The target is an HPt domain-containing protein from Cyclobacteriaceae.

Target sequence: MIQLYADLKQKILEIAEGDEDFYKELTQAIYNGLIELKEVYSQGANEKDDLKIQQIRHKVKPTLMMFEFQTLIDELQLGKEIIESVGFNHEFYAHLEKFNNSLEDAIANTKLLLE

Starting nanobody, numbered sequentially along the chain: QVQLQESGGGLVQPGSSLRLSCAASGFTSDYDFDHWVRQAPGKGPEWVSSIIPSIGVANYATSVKGRFSISRDNPSKTLYLQMNSLRPEDSAVYYCARSGRFNPRLSFEEYDYRGQGTQVTVSS

Here is the predicted structure of the unmutated complex.
Amino acid sequence: MIQLYADLKQKILEIAEGDEDFYKELTQAIYNGLIELKEVYSQGANEKDDLKIQQIRHKVKPTLMMFEFQTLIDELQLGKEIIESVGFNHEFYAHLEKFNNSLEDAIANTKLLLE
Amino acid sequence: QVQLQESGGGLVQPGSSLRLSCAASGFTSDYDFDHWVRQAPGKGPEWVSSIIPSIGVANYATSVKGRFSISRDNPSKTLYLQMNSLRPEDSAVYYCARSGRFNPRLSFEEYDYRGQGTQVTVSS
């Protein structure tokens, strides 16, 4: 399911309460968090490193929840369940492909708010 | 239950620095926002600063911007307020607080948790 990000700007503005510098800092922090998630999660998947994946999942989840990136939250939970049940198998790498597509969409939509 | 305890206040001269601490016990997982609020005698509560600890982004009242710095040590769950270039106008009881949302317009009574406060007095 493609997540629409029409509300993302409004959510950031609501937290920033009209402070333009805080809006920019917060948007940049969201973007940097999504970039780190993409890099570290992919690296963990390639190395079959469950600890690295657990750590990045834990680190970014508060940001994802705060800004309601529900598709990414659900996909991260699915990846966790696959690893815990069967490990880094074909189901996990199918999940990874879907997750990377959803994550690229989130990154692109967040980047538009930096411009 | 959650308890917040401020420390680090005292009597100092103008231009001095102080570092306030806020220790938390009971839990910390359900709240995304930490705050400092101050109240001078005979005045209402004044928001000072807030931080989103998970991503490290902070905001400050105009009266303290550039002089105060909020931070949190996430392993110990200790919130800090570094106060530099203190002025007599900064004299107040300083409280830490936590909430499920970042809103500097919330009154102090609307925060989910708050401490008992620590006194900061800046005078000659």

Every structure and binding outcome described here is a computational prediction, not a measurement.

Q: Binder D32 in CDR1 rests against target M66. In CDR3, P104 touches target E17, while R101 has no regular partner. What happens with D32->S, R101->L and P104->L together?

A: Predicted affinity falls, and the starting design remains the parent sequence. The variant cannot be placed reliably on the target, and no single mutation can be blamed.

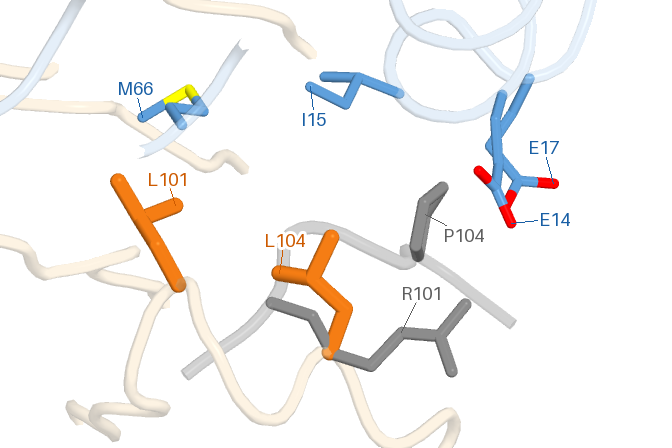
P104->L and R101->L are overlaid on the parent's pose, with old side chains gray, new ones orange, and target E14, I15, E17 and M66 blue. Each close-up shows one of several predicted models, with close polar atoms joined by dashes; some don't hold up in repeat predictions, and the text doesn't count them.

Q: Binder S54 in CDR2 lies against target P62. What does S54->Y do?

A: Predicted binding hardly changes, so the parent sequence keeps serine. Tyrosine meets the same proline, suggesting that a ring fits here but adds little.

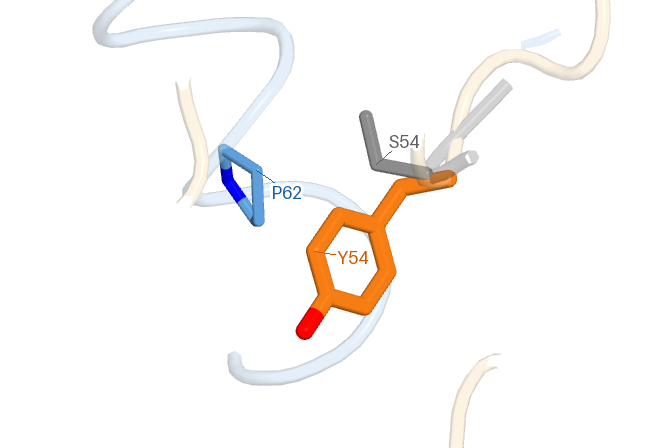
S54->Y is shown beside target P62.

Q: Binder N59 in CDR2 hydrogen-bonds to target D19 and touches target F22. In CDR3, F102 contacts target I15 and F22, and P104 meets target E17. How do N59->E, F102->V and P104->R fare?

A: The combination is predicted to weaken binding, and no dependable pose emerges. An acid near target D19 and the loss of an aromatic ring are both plausible causes.

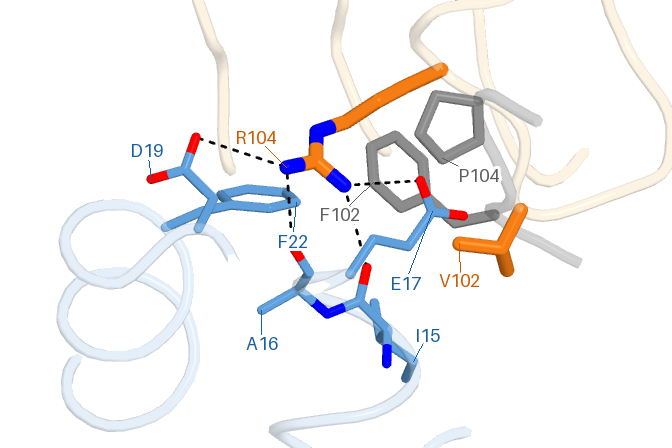
P104->R and F102->V appear with target I15, E17, D19 and F22.

Q: Binder I52 in CDR2 touches target M66, S54 touches target P62, and F102 touches target I15 and F22. What follows from I52->R, S54->A and F102->H?

A: Predicted affinity drops, leaving the binding geometry uncertain. Making two hydrophobic contact residues charged or polar may be costly, though their effects cannot be separated.

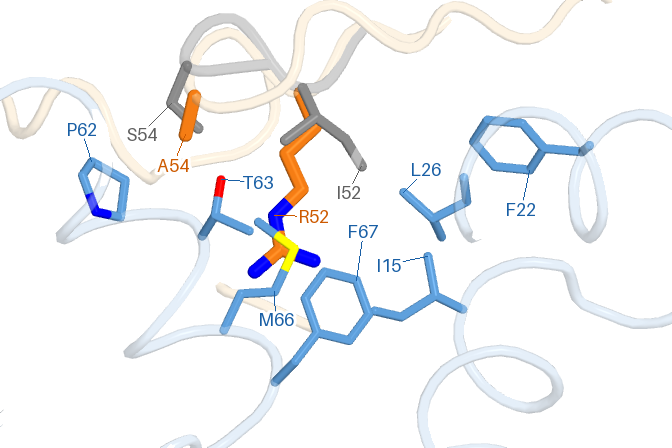
I52->R and S54->A are laid onto the parent's pose near target L26, P62, T63 and M66.

Q: What if binder N59, the partner of target D19 and F22, changes alone, as N59->K?

A: Predicted affinity holds about level, and the mutation is not kept. Lysine forms a salt bridge with target D19 and still touches F22, apparently trading one suitable polar contact for another.

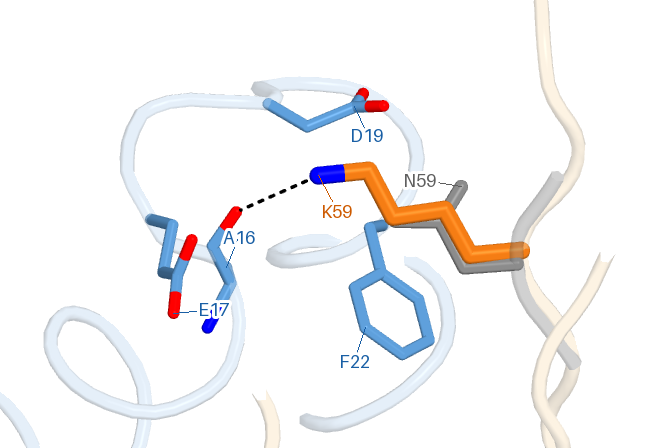
N59->K is drawn with target A16, E17, D19 and F22.

Q: And N59->I, at that same position beside target D19 and F22?

A: This mutation is predicted to weaken binding. There is no trustworthy pose to inspect, but isoleucine's side chain cannot hydrogen-bond to an aspartate, which may explain the loss.

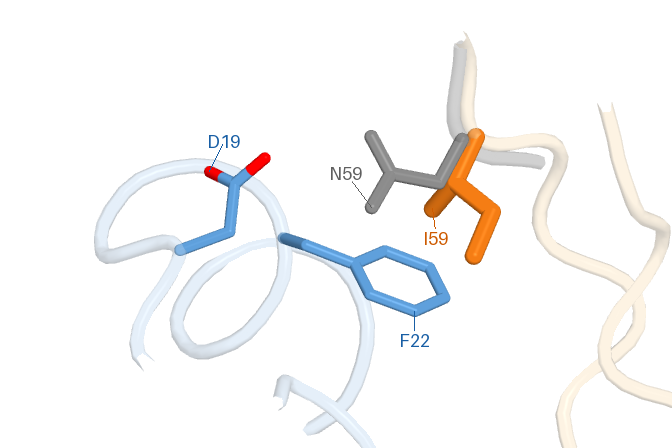
N59->I is overlaid on the parent's pose beside target D19 and F22.

Q: Binder A58 in CDR2 only grazes target F22 and E25. What comes of A58->I?

A: Predicted affinity falls. The variant's placement is unresolved; perhaps a branched side chain needs more room than this part of the loop offers.

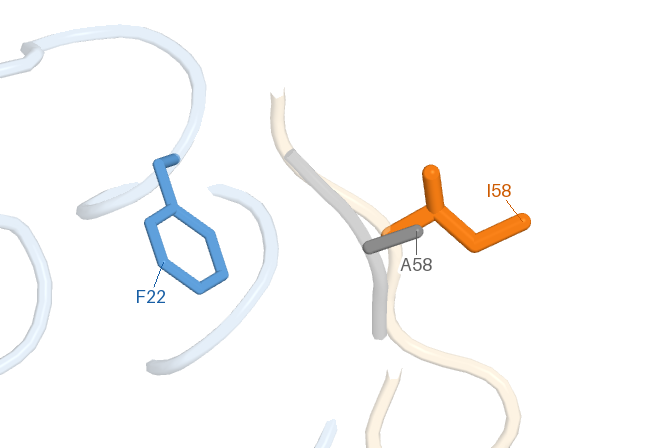
A58->I appears next to target F22.

Q: How does A58->W fare, replacing the same alanine at the edge of target F22 and E25?

A: Weaker binding is predicted here too, again without a reliable pose. Both larger residues do worse, which suggests that the position suits a small side chain.

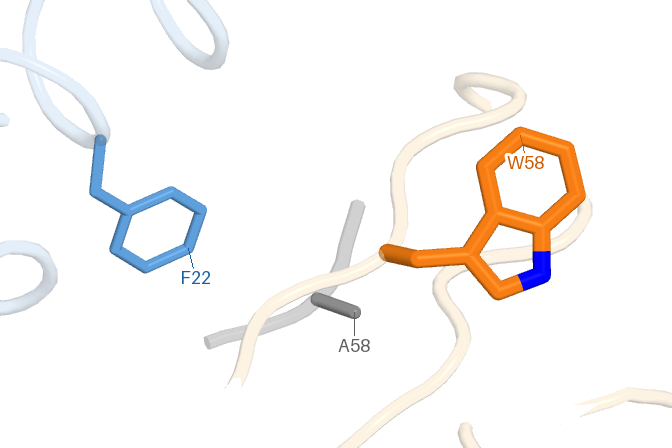
A58->W appears next to target F22.

Q: Binder I55 in CDR2 leans on target T63. What is the effect of I55->A?

A: It is predicted to weaken binding, and the complex is no longer well defined. Alanine probably lacks the reach to supply isoleucine's nonpolar contact.

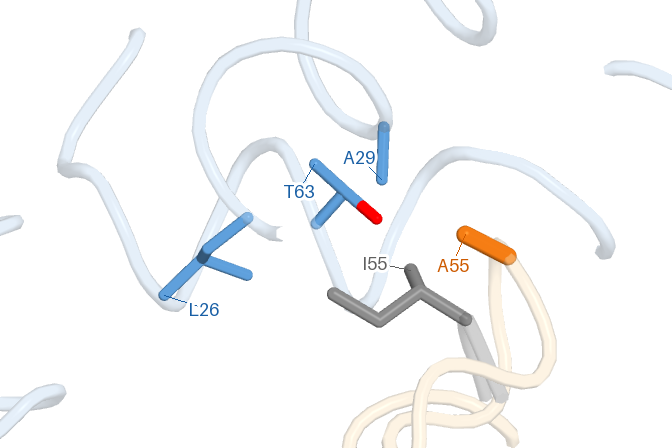
I55->A is shown with target L26, A29 and T63.

Q: Binder R101 has no consistent contact with the target. Does R101->K matter?

A: Predicted affinity is essentially unchanged, and the parent sequence is still the starting design. Lysine keeps the positive charge and likewise finds no partner. Binder V57 gains a contact with target E25, to no evident benefit.

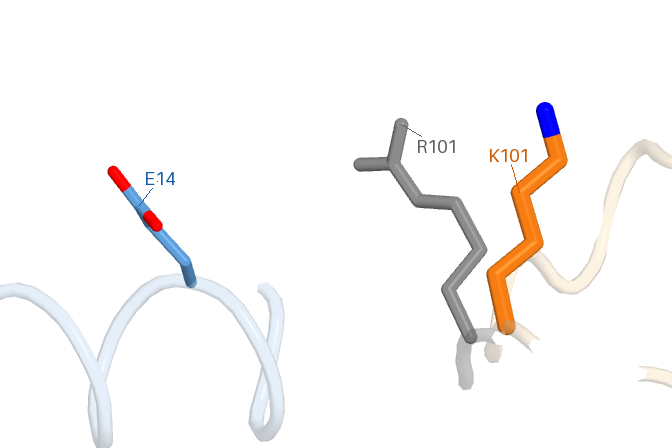
R101->K is drawn with target E14.

Q: Binder S54 meets target P62, N59 meets target D19 and F22, and N103 in CDR3 brushes target E17. What about S54->N, N59->D and N103->T?

A: Together they lower predicted affinity and give no convincing pose. Repulsion between the new aspartate and target D19 is one possibility, but the other mutations may contribute.

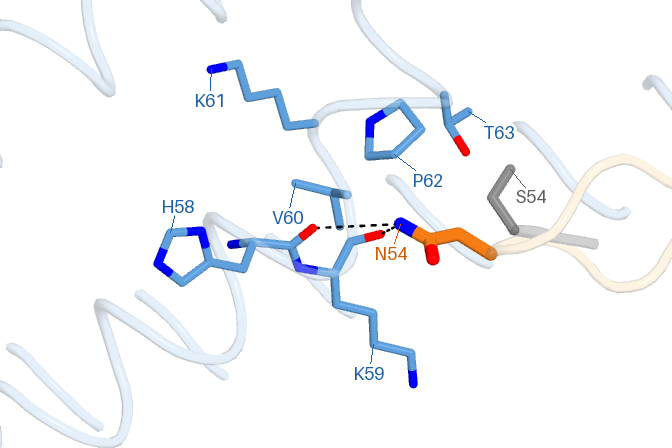
S54->N is shown with the target stretch from H58 to T63.

Q: Binder P104 sits against target E17. What happens with P104->Y?

A: Predicted binding stays much the same, so proline remains. Tyrosine gives up that contact and only skims target I15, suggesting that the proline is not essential.

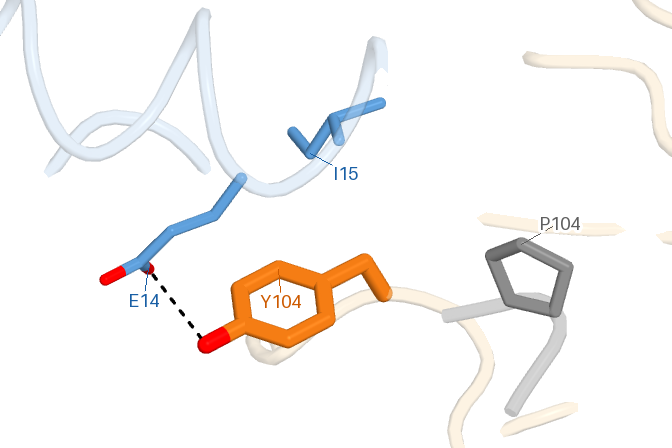
P104->Y appears near target E14 and I15, with the parent laid onto the new pose.

Q: Binder I55 touches target T63, V57 in CDR2 touches target F22 and L26, and F102 touches target I15 and F22. What do I55->N, V57->D and F102->I do?

A: Predicted affinity falls, and the contacts cannot be assigned with confidence. Polar and charged residues probably suit this largely hydrophobic surface poorly, and losing the ring may add to the cost.

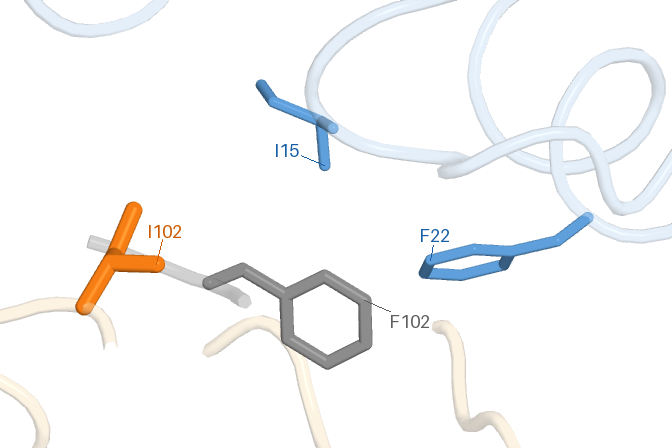
F102->I is overlaid on the parent's pose beside target I15 and F22.

Q: Binder N59 contacts target D19 and F22. How does N59->Y compare?

A: Binding is predicted to weaken, with no settled pose. Tyrosine can donate a hydrogen bond, but its bulky, rigid ring may keep it from reaching target D19 as asparagine and lysine do.

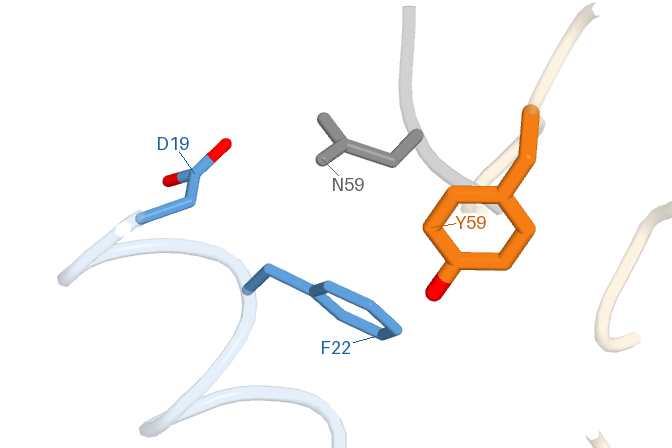
N59->Y is drawn with target D19 and F22.

Q: Binder Y31 in CDR1 makes no persistent contact with the target. What does Y31->L do?

A: Predicted affinity rises sharply, and this variant becomes the parent sequence. Leucine makes no persistent contact either. Elsewhere, binder F33 gains a contact with target F22, binder V57 reaches target E25, and binder R101 forms a salt bridge with target E17. The effect seems indirect, perhaps through a change in how the loops sit.

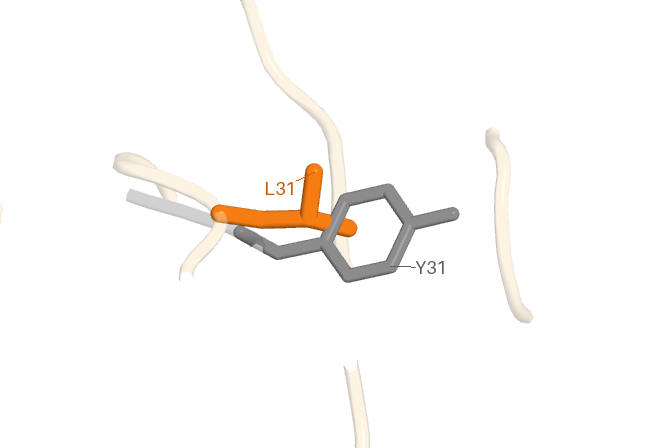
Y31->L is shown with the parent laid onto the new pose and no target residue close enough to draw.

Q: In this parent sequence, binder I55 touches target P62, T63 and F67, while P104 and F108 in CDR3 have no stable partners. What follows from I55->L, P104->S and F108->W?

A: The set is predicted to strengthen binding, and all three are carried forward. Binder L55 lies against target A29, I30 and T63. Binder S104 hydrogen-bonds to target E17 through both backbone and side chain, while W108 remains without a partner.

Binder D30 now meets target P62, and binder L31 meets target P62 and M65. In exchange, binder F33 and I52 lose target F22, and binder V57 loses target L26. Serine offers a backbone NH and a hydroxyl that proline lacks, which plausibly suits the glutamate, but no mutation can take the credit alone.

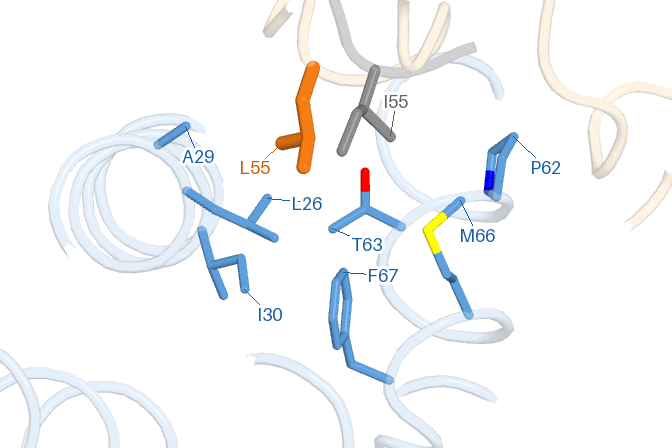
I55->L is shown among target L26, A29, I30, P62, T63, M66 and F67.

Q: Binder N103 makes only glancing contact with target E17. What is the effect of N103->G?

A: Predicted affinity rises, and the mutation joins the parent sequence. Glycine touches target E17 just as lightly, so the contacts do not explain the gain. Its backbone freedom may help the loop settle.

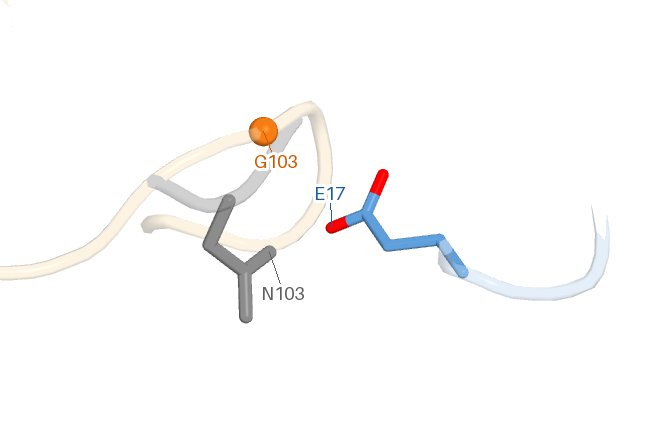
N103->G is drawn beside target E17.

The best design carries Y31->L, I55->L, N103->G, P104->S and F108->W. It has a confidently modelled interface and is predicted to bind far more strongly than the start.

Final sequence: QVQLQESGGGLVQPGSSLRLSCAASGFTSDLDFDHWVRQAPGKGPEWVSSIIPSLGVANYATSVKGRFSISRDNPSKTLYLQMNSLRPEDSAVYYCARSGRFGSRLSWEEYDYRGQGTQVTVSS

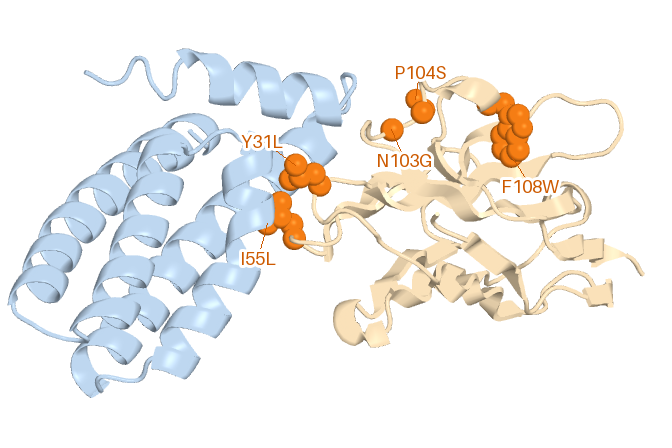
The whole final complex shows the target in pale blue, the binder in pale orange, and the side chains that differ from the start as orange spheres.

What, then, does this target want from a binder? The predictions favor hydrophobic side chains against its helices. Binder L31, F33 and I52 together cover target P62, M65, M66 and L26, while binder L55 meets target A29, I30 and T63. Binder V57 and F102 both lie against target F22. Leucine is strongly favored over tyrosine at binder position 31, although that gain appears before any direct contact does.

At the target's acidic loop, the predictions favor hydrogen-bond donors and positive charge. Binder S104 and R105, preceded by G103, engage target E17. Binder N59 hydrogen-bonds to target D19, and the binder's framework K65 adds a salt bridge to it. Lysine serves about as well as asparagine at position 59.

On the binder, the predictions disfavor bulk at 58, alanine at 55, and isoleucine or tyrosine at 59. Acids at 59, polar or charged residues at 52, 55 and 57, and replacements for F102 also look unpromising, though that evidence comes only from variants with several mutations.